The target is C-type lectin domain family 4 member E-like isoform X3, from Neoarius graeffei.

Target sequence: MSIRLAMSQNGFDRVEMVVDIYESTYAIRDHDHDTTQEDGNTKKYLQIQQSVRDIKNGWIYFSSNLYYKSTEKKNWIESRKDCREREGDLVIIKSKEEQEFISETLLSTEAWIGLSDSDTEGMWKWVDGTELINGDRYWSNGEPNNADGNENCAIAGYIPSTIREKSDLLKKWNDLNCSQAIRWICEKKCFI

Starting minibinder: MSSSSKKGYLILKIEKNGRPRLILEEPLDPDSDEPPRYYVVDPDGNEREITEEEYEEILRRLL

Predicted complex (target, then binder):
């Protein structure tokens, strides 16, 4: 027995979640008994109910993750702490599709993302400890430049002052002083 | 604010093998006094409003 989740938003006044319960072609549990199989299915359904509560609290679903953009502004450290208290972390952007979603949906303003080089200048690491790889870089042209010598945290939503890329849906990254108070984006796993 | 302000809804559709079986309709506004609504879906796609207890019983059988 497996569960899939799909979500869509039709305007800002309707969120639709579709939970599909399906049998795998592996039919060993075809004779499920309420007492023996209920814990596994019940646990999955409780996780779905938590996702429902998160969506009601302003989290947005995309590609197996939930995303929350703050209404407040905090420095990078305090922003990360807030995400951790919500059982997530600052967002990690791993693909063009994820960058496009975030840019279109969450970057009406600049926001902290889960990327810093505070441990070693020039070595950018995500909050999960992994290094930034070349294929997943969305720096604005000429960035990161460490312009003031202490810009060790990354924001997304930067639009270059020389020209706006209206046809480019990507709102790119810039380095910024970690002590600045900026809105932030949390990410957590959607357990469905 | 318009009369429809804060009238957003979350629609949770429970399917079994791709066929809709249950619908939960719940206000998005956490401060709303409006109760959730529950529906069962027949094979023709017709929705019938049911009680929470009927919804939970059917859901338990689907899970």
């Amino acid at each position: 027995m497996s569960i899939r989740l799909a979500m869509s938003q039709n305007g800002f006044d309707r969120v639709e979640m579709v939970v599909d319960i399906y049998e795998s072609t592996y039919a060993i549990r075809d004779h499920d008994h309420d007492t023996t199989q209920e814990d596994g299915n019940t646990k999955k359904y409780l996780q779905i109910q938590q996702s429902v509560r998160d969506i009601k609290n302003g989290w947005i679903y995309f590609s197996s993750n939930l995303y929350y953009k703050s209404t407040e502004k905090k420095n990078w450290i305090e922003s990360r702490k807030d995400c951790r208290e919500r059982e997530g972390d600052l967002v990690i952007i791993k693909s063009k599709e994820e960058q496009e979603f975030i840019s279109e949906t969450l970057l009406s303003t600049e926001a902290w993302i889960g990327l810093s080089d505070s441990d070693t200048e020039g070595m950018w690491k995500w909050v999960d400890g992994t290094e930034l790889i070349n294929g997943d870089r969305y720096w604005s042209n000429g960035e990161p430049n460490n312009a003031d010598g202490n810009e060790n945290c990354a924001i997304a939503g930067y639009i270059p002052s020389t020209i706006r890329e209206k046809s480019d849906l990507l709102k790119k990254w810039n380095d910024l002083n970690c002590s600045q108070a900026i809105r932030w984006i949390c990410e957590k796993k959607c357990f469905i | 604010m318009s009369s429809s302000s804060k009238k957003g809804y979350l629609i949770l559709k429970i399917e079994k093998n791709g066929r809709p079986r249950l619908i939960l309709e719940e206000p998005l506004d956490p401060d709303s006094d409006e109760p959730p609504r529950y529906y069962v879906v027949d094979p023709d796609g017709n929705e019938r409003e049911i009680t929470e207890e009927e919804y939970e019983e059917i859901l338990r059988r689907l899970l």

All structures here are computed, and each effect on binding is a model's judgment of the interface, not a measurement.

## Candidate 1: I14T+L63V

In the starting design, our first baseline, I14 on the binder's first strand touches target V19. The terminal L63 rests against target I21, N41 and Y45, with a backbone hydrogen bond to N41. Against the baseline, I14T+L63V is predicted to be far worse. No reliable pose emerges. Both mutations remove hydrophobic surface, but their effects cannot be separated.

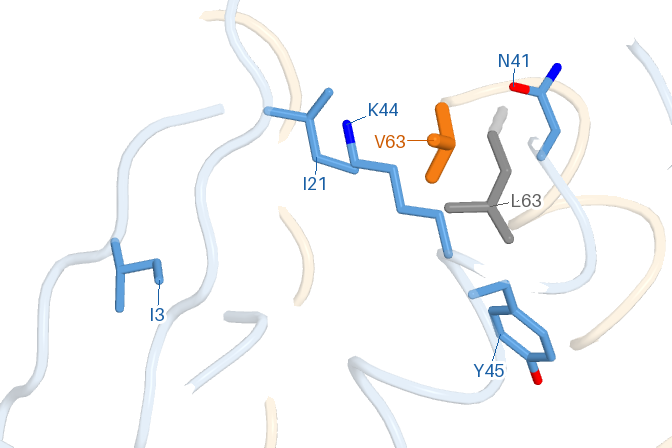
L63V near target I21, N41 and Y45, with the old side chain gray, the new one orange and target residues blue. Only one of the repeated predictions is pictured each time, with dashes for its possible hydrogen bonds; the text follows the consensus of the predictions, so the two can differ.

## Candidate 2: I11Q+L12W

Binder I11 touches target R14 and E16 and pairs its backbone with V15 and M17, while binder L12 meets target M17. The I11Q+L12W change is predicted to hurt binding. The binder cannot be placed with confidence, so either the polar glutamine or the bulky tryptophan could be responsible.

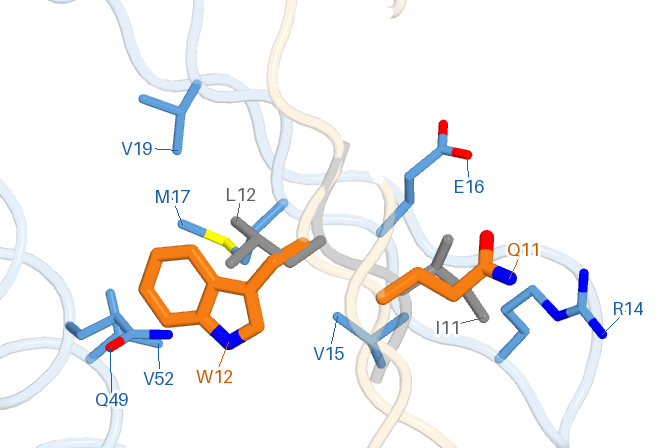
I11Q and L12W beside target R14, V15, E16 and M17.

## Candidate 3: E26I+L59M

E26, on the binder's second strand, forms a salt bridge with target K56, and L59, in its helix, contacts target Y45. Set against the baseline, E26I+L59M has far inferior predicted binding. Its pose is uncertain. Isoleucine cannot keep the salt bridge, though methionine may share the blame.

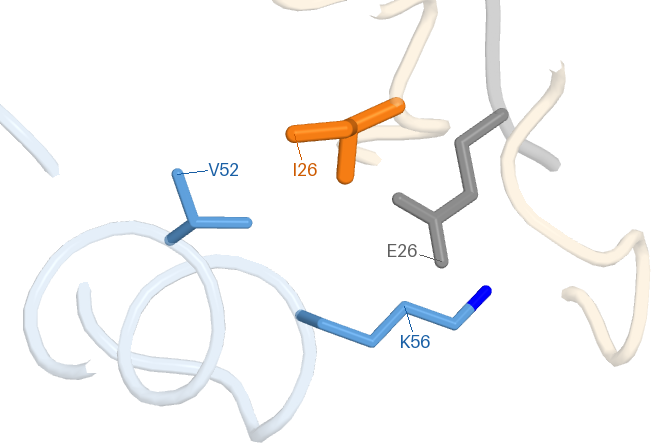
E26I near target V52 and K56.

## Candidate 4: E15H

Binder E15 pairs its backbone with target V19 and I21 and lies against V18 and D20, close to the latter's like charge. For predicted binding, E15H is about neutral. Histidine keeps these contacts and removes the repulsion, which is apparently not enough here. The baseline stays.

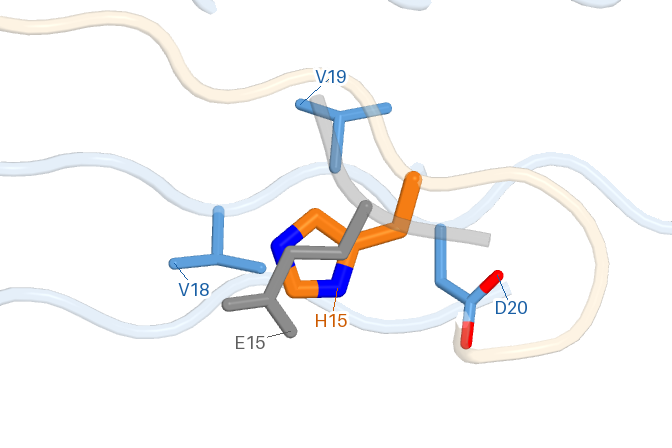
E15H beside target V18, V19 and D20.

## Candidate 5: L63K

This mutation replaces only the binder's last leucine, which sits against target I21, N41 and Y45. For L63K, predicted affinity declines sharply. No dependable pose is found. A charged side chain probably suits this largely hydrophobic patch poorly.

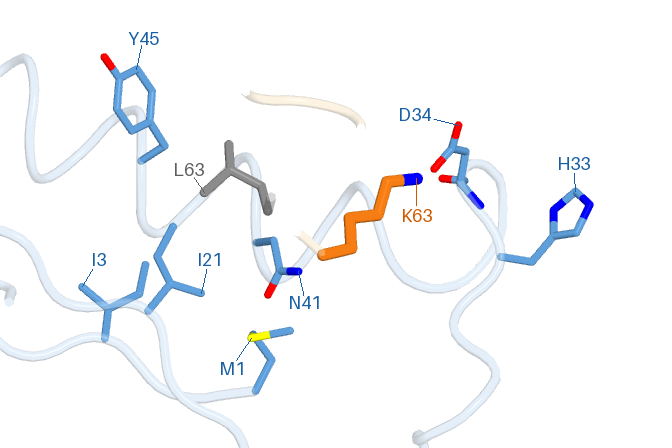
L63K laid onto the earlier design's pose, near target I21, N41 and Y45.

## Candidate 6: E26K

This mutation reverses the charge of binder E26, the salt-bridge partner of target K56. In the model, E26K favors binding, and it becomes the baseline. The pose shifts, and K26 lies along target I55 and hydrogen-bonds to its backbone. Binder L10, L24 and P30 gain contacts with target V15, K56 and K69 respectively, while L10 leaves target V52 and L59 leaves target Y45. Lysine's long stem and terminal donor seem to support a better seating, worth more than the old salt bridge.

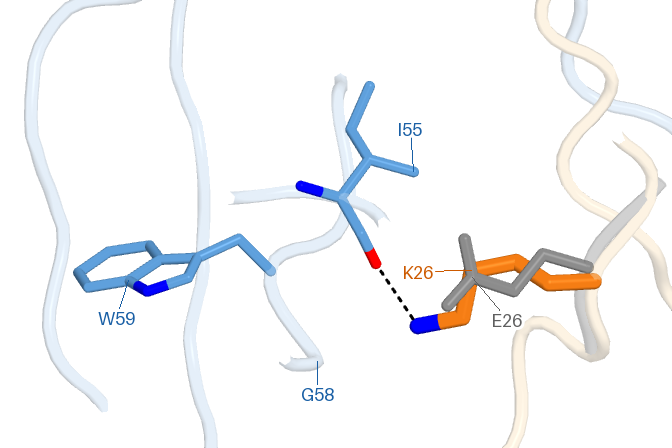
E26K near target I55, G58 and W59, with the old binder laid onto the new pose.

## Candidate 7: E15H

In the shifted pose, binder E15 still lies against target V18 and D20 and also forms a salt bridge with target R4. Against the E26K baseline, E15H is predicted to be better, and it is carried forward. Histidine gives up that bridge but keeps the strand pairing and ends the repulsion with D20. Binder I14 moves from target V19 to V52, and P30 and Y55 reach target I60 and K56. The same mutation was neutral earlier, so its value appears to depend on the seating that K26 brings.

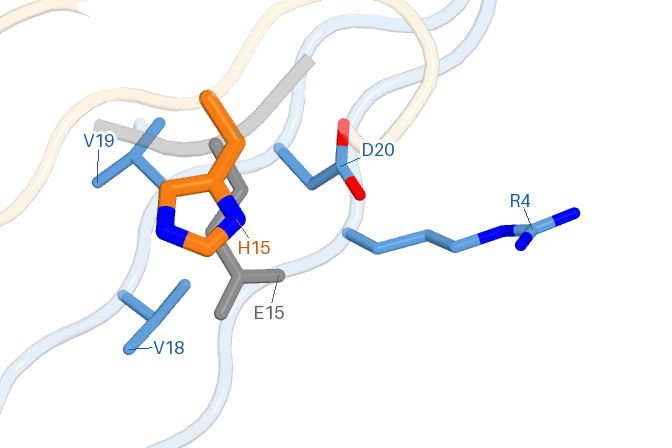
E15H with target R4, V18, V19 and D20.

## Candidate 8: I11F+I58M

Binder I11 lies across target R14 and E16, whereas I58, in the helix, has no lasting target contact. The I11F+I58M change is predicted to help binding, and both mutations join the baseline. F11 keeps the backbone pairing and the R14 contact but leaves E16, and M58 stays off the target. Binder L12 gains target V52, while D31 loses a salt bridge with target R183. An aromatic ring may suit arginine's flat face, or methionine may adjust the binder's own packing; neither is tested alone.

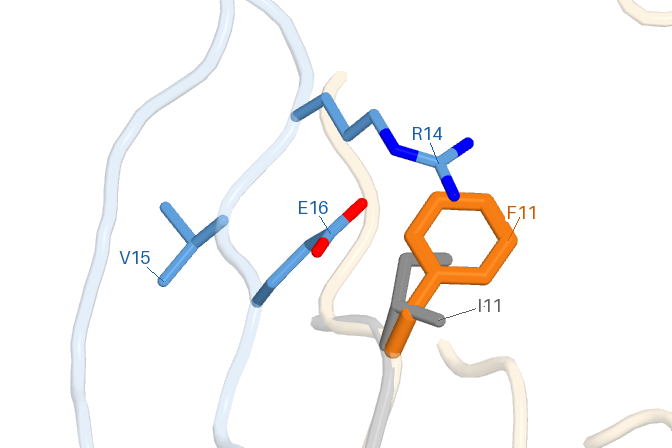
I11F beside target R14, V15 and E16.

## Candidate 9: L10M+E52N

Binder L10 touches target V15, and the helix residue E52 forms a salt bridge with target K56. Compared with the baseline, L10M+E52N is about indistinguishable in predicted binding and is not kept. M10 reaches target M17, I55, I60 and Y61, and N52 holds K56 by a hydrogen bond. Binder P30 loses target I60 and D31 loses its bridge to target K69, so gains and losses may cancel.

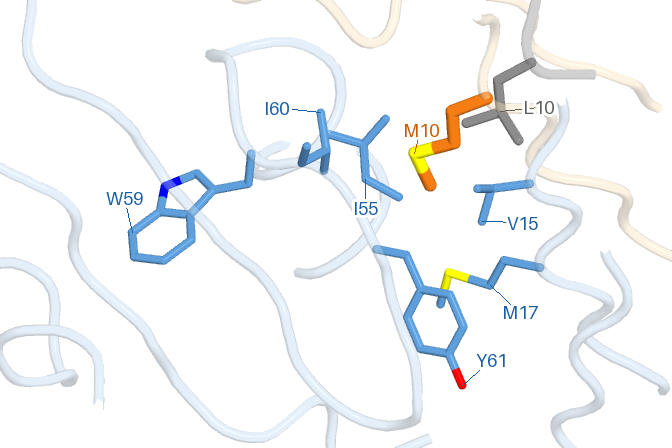
L10M among target V15, M17, I55, I60 and Y61.

## Candidate 10: K13M

Binder K13 touches target V18 and forms a salt bridge with E16, although it sits near the like-charged R14. For modelled binding, K13M is detrimental. Methionine keeps the backbone pairing and touches E16 and V18, but has no charge. The bridge probably matters more than relief from R14.

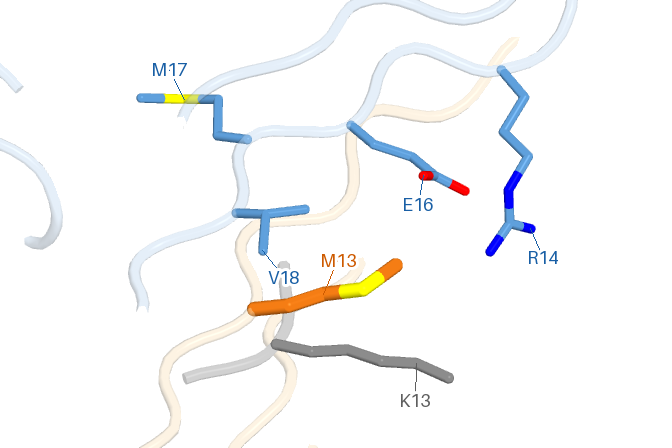
K13M near target R14, E16 and V18.

## Candidate 11: K26F

Binder K26 lies against target I55 and hydrogen-bonds to its backbone. With K26F, expected affinity falls steeply. The ring contacts target V52, I55 and K56 but cannot donate that bond, and binder L12 loses target V52 and I55. It may crowd out the strand's own packing. The isoleucine tried here earlier also lacks a donor, though it came with a second mutation.

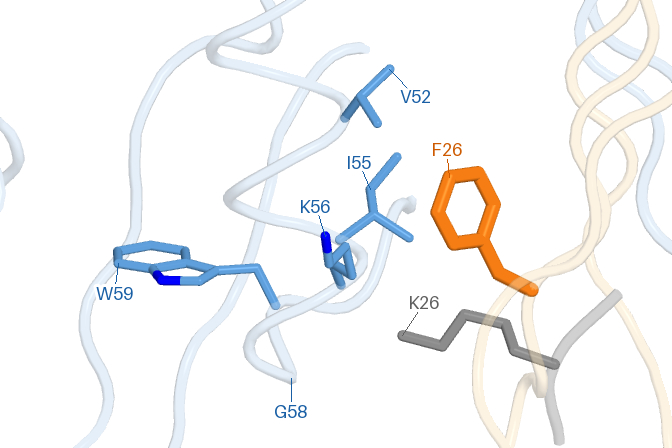
K26F near target V52, I55 and K56.

## Candidate 12: I14V

Binder I14 now rests against target V52. Within the pairing strand, I14V is predicted to strongly disfavor binding. Valine only grazes target V19 and I21, and both the K26 hydrogen bond and the D31 bridge to target K69 disappear. Isoleucine's extra carbon seems necessary to reach the target helix, which also fits the earlier result with the short threonine.

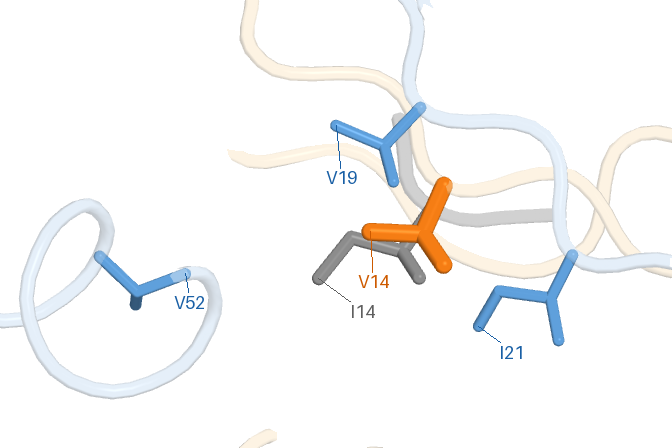
I14V near target V19, I21 and V52.

## Candidate 13: L59F

Binder L59 sits against Q49, V52 and R53 on the target helix. Relative to the baseline, L59F is computed to be far worse. Phenylalanine keeps Q49 and V52 but loses R53, and binder K26 comes away from target I55. The larger ring probably disturbs the fit between the helices.

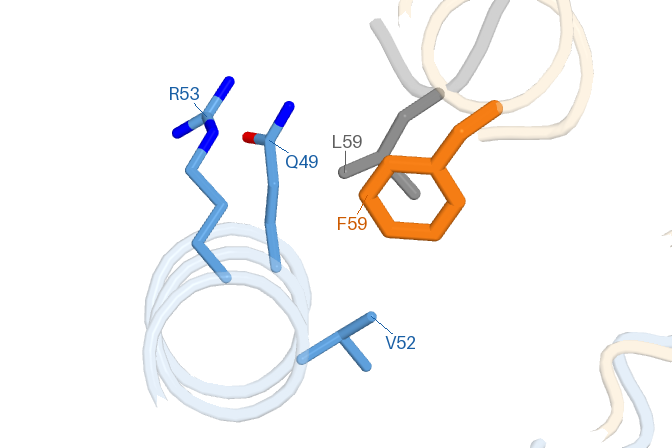
L59F against target Q49, V52 and R53.

## Candidate 14: Y38R+E56F

Y38, on the binder's third strand, touches target K56, and the helix residue E56 forms salt bridges with target R53 and K56. The Y38R+E56F change is predicted to hurt binding badly. The pose moves: F56 lands on target I55, Y61, C190 and I192, while R38 scarcely reaches Y61 and I192. Removing an acid and adding a base both plausibly conflict with the positive R53/K56 patch, and neither can be singled out.

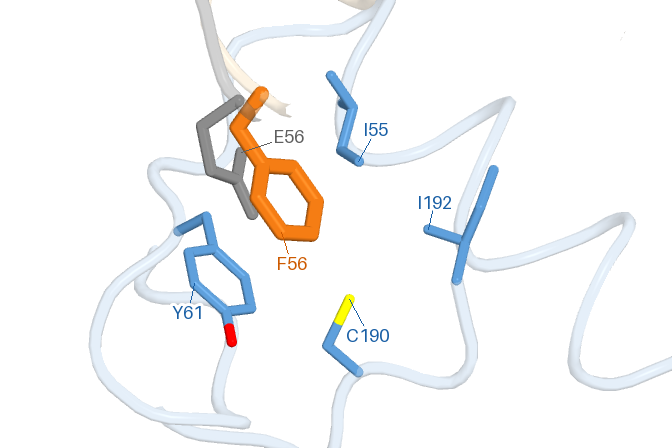
E56F near target I55, Y61, C190 and I192, with the old binder laid onto the new pose.

## Candidate 15: L12R

Binder L12 nestles among target M17, V52 and I55. Set against the baseline, L12R shows far inferior predicted binding. The model finds no trustworthy pose. Burying a large charged group here is probably costly, and the earlier tryptophan may likewise have been too big.

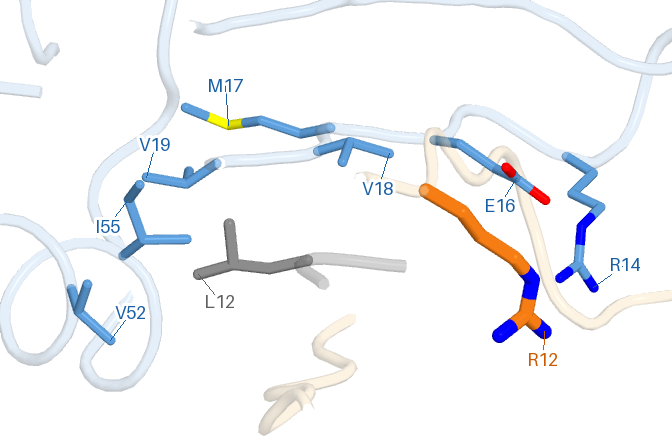
L12R laid onto the earlier design's pose, near target M17, V52 and I55.

## Candidate 16: E52K

This mutation reverses the charge of binder E52, which pairs with target K56. For predicted binding, E52K is detrimental. The pose shifts, K52 only brushes target S64, and binder L12 leaves target V52 and I55. Since asparagine was tolerated alongside L10M, repulsion from K56 is a likelier cause than loss of the bridge alone.

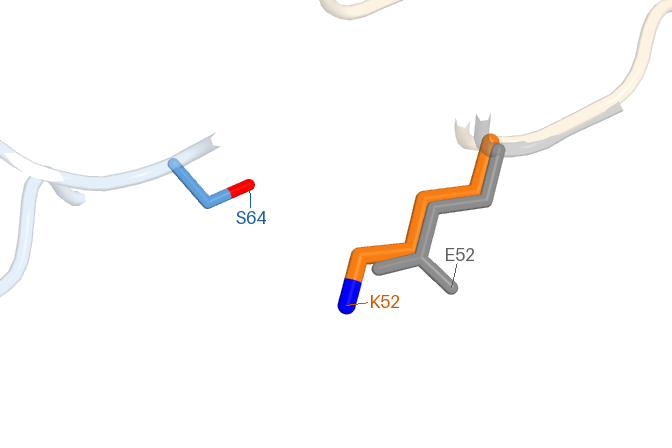
E52K near target S64, with the old binder laid onto the new pose.

## Candidate 17: Y55V

Y55, in the binder's helix, contacts target V52. For Y55V, modelled affinity drops substantially. Valine touches target K56 instead, while binder K26 loses its hydrogen bond and E56 its packing against target R53. The small side chain probably cannot fill the space over V52.

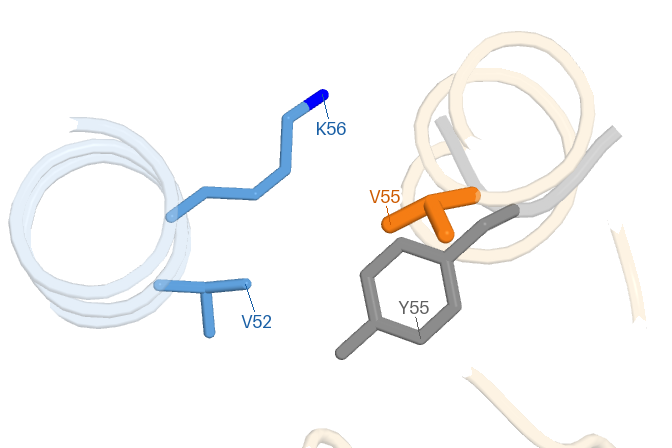
Y55V near target V52 and K56.

## The resulting design

The best design is candidate 8, carrying I11F+E15H+E26K+I58M. It is predicted to bind far better than the start, with a confidently modelled interface.

Final sequence: MSSSSKKGYLFLKIHKNGRPRLILEKPLDPDSDEPPRYYVVDPDGNEREITEEEYEEMLRRLL

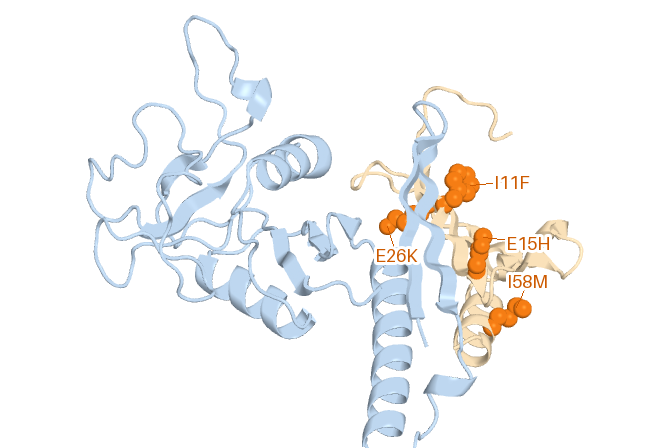
The final complex, with the target pale blue, the binder pale orange and side chains that differ from the start as orange spheres.

## What the target wants

The predictions favor a binder strand, residues 9 to 17, whose backbone pairs with target D13, V15, M17, V19 and I21. Along it they favor K13 for target E16 and, with K26 present, histidine at 15 beside target D20. F11 against target R14 is supported only together with M58.

Target V52 and its neighbors call for closely fitted hydrophobic side chains: binder L12, I14, Y55 and L59, with L63 against target I21, Y45, I48 and Q49. Binder position 26 does best with lysine, which can hydrogen-bond to the backbone of target I55. Opposite target R53 and K56, the predictions favor acids at binder 52 and 56, though 52 may accept a neutral polar residue.

They argue against shrinking binder 14 or 55, putting phenylalanine at 26 or 59, and placing positive charge at 12, 52 or 63.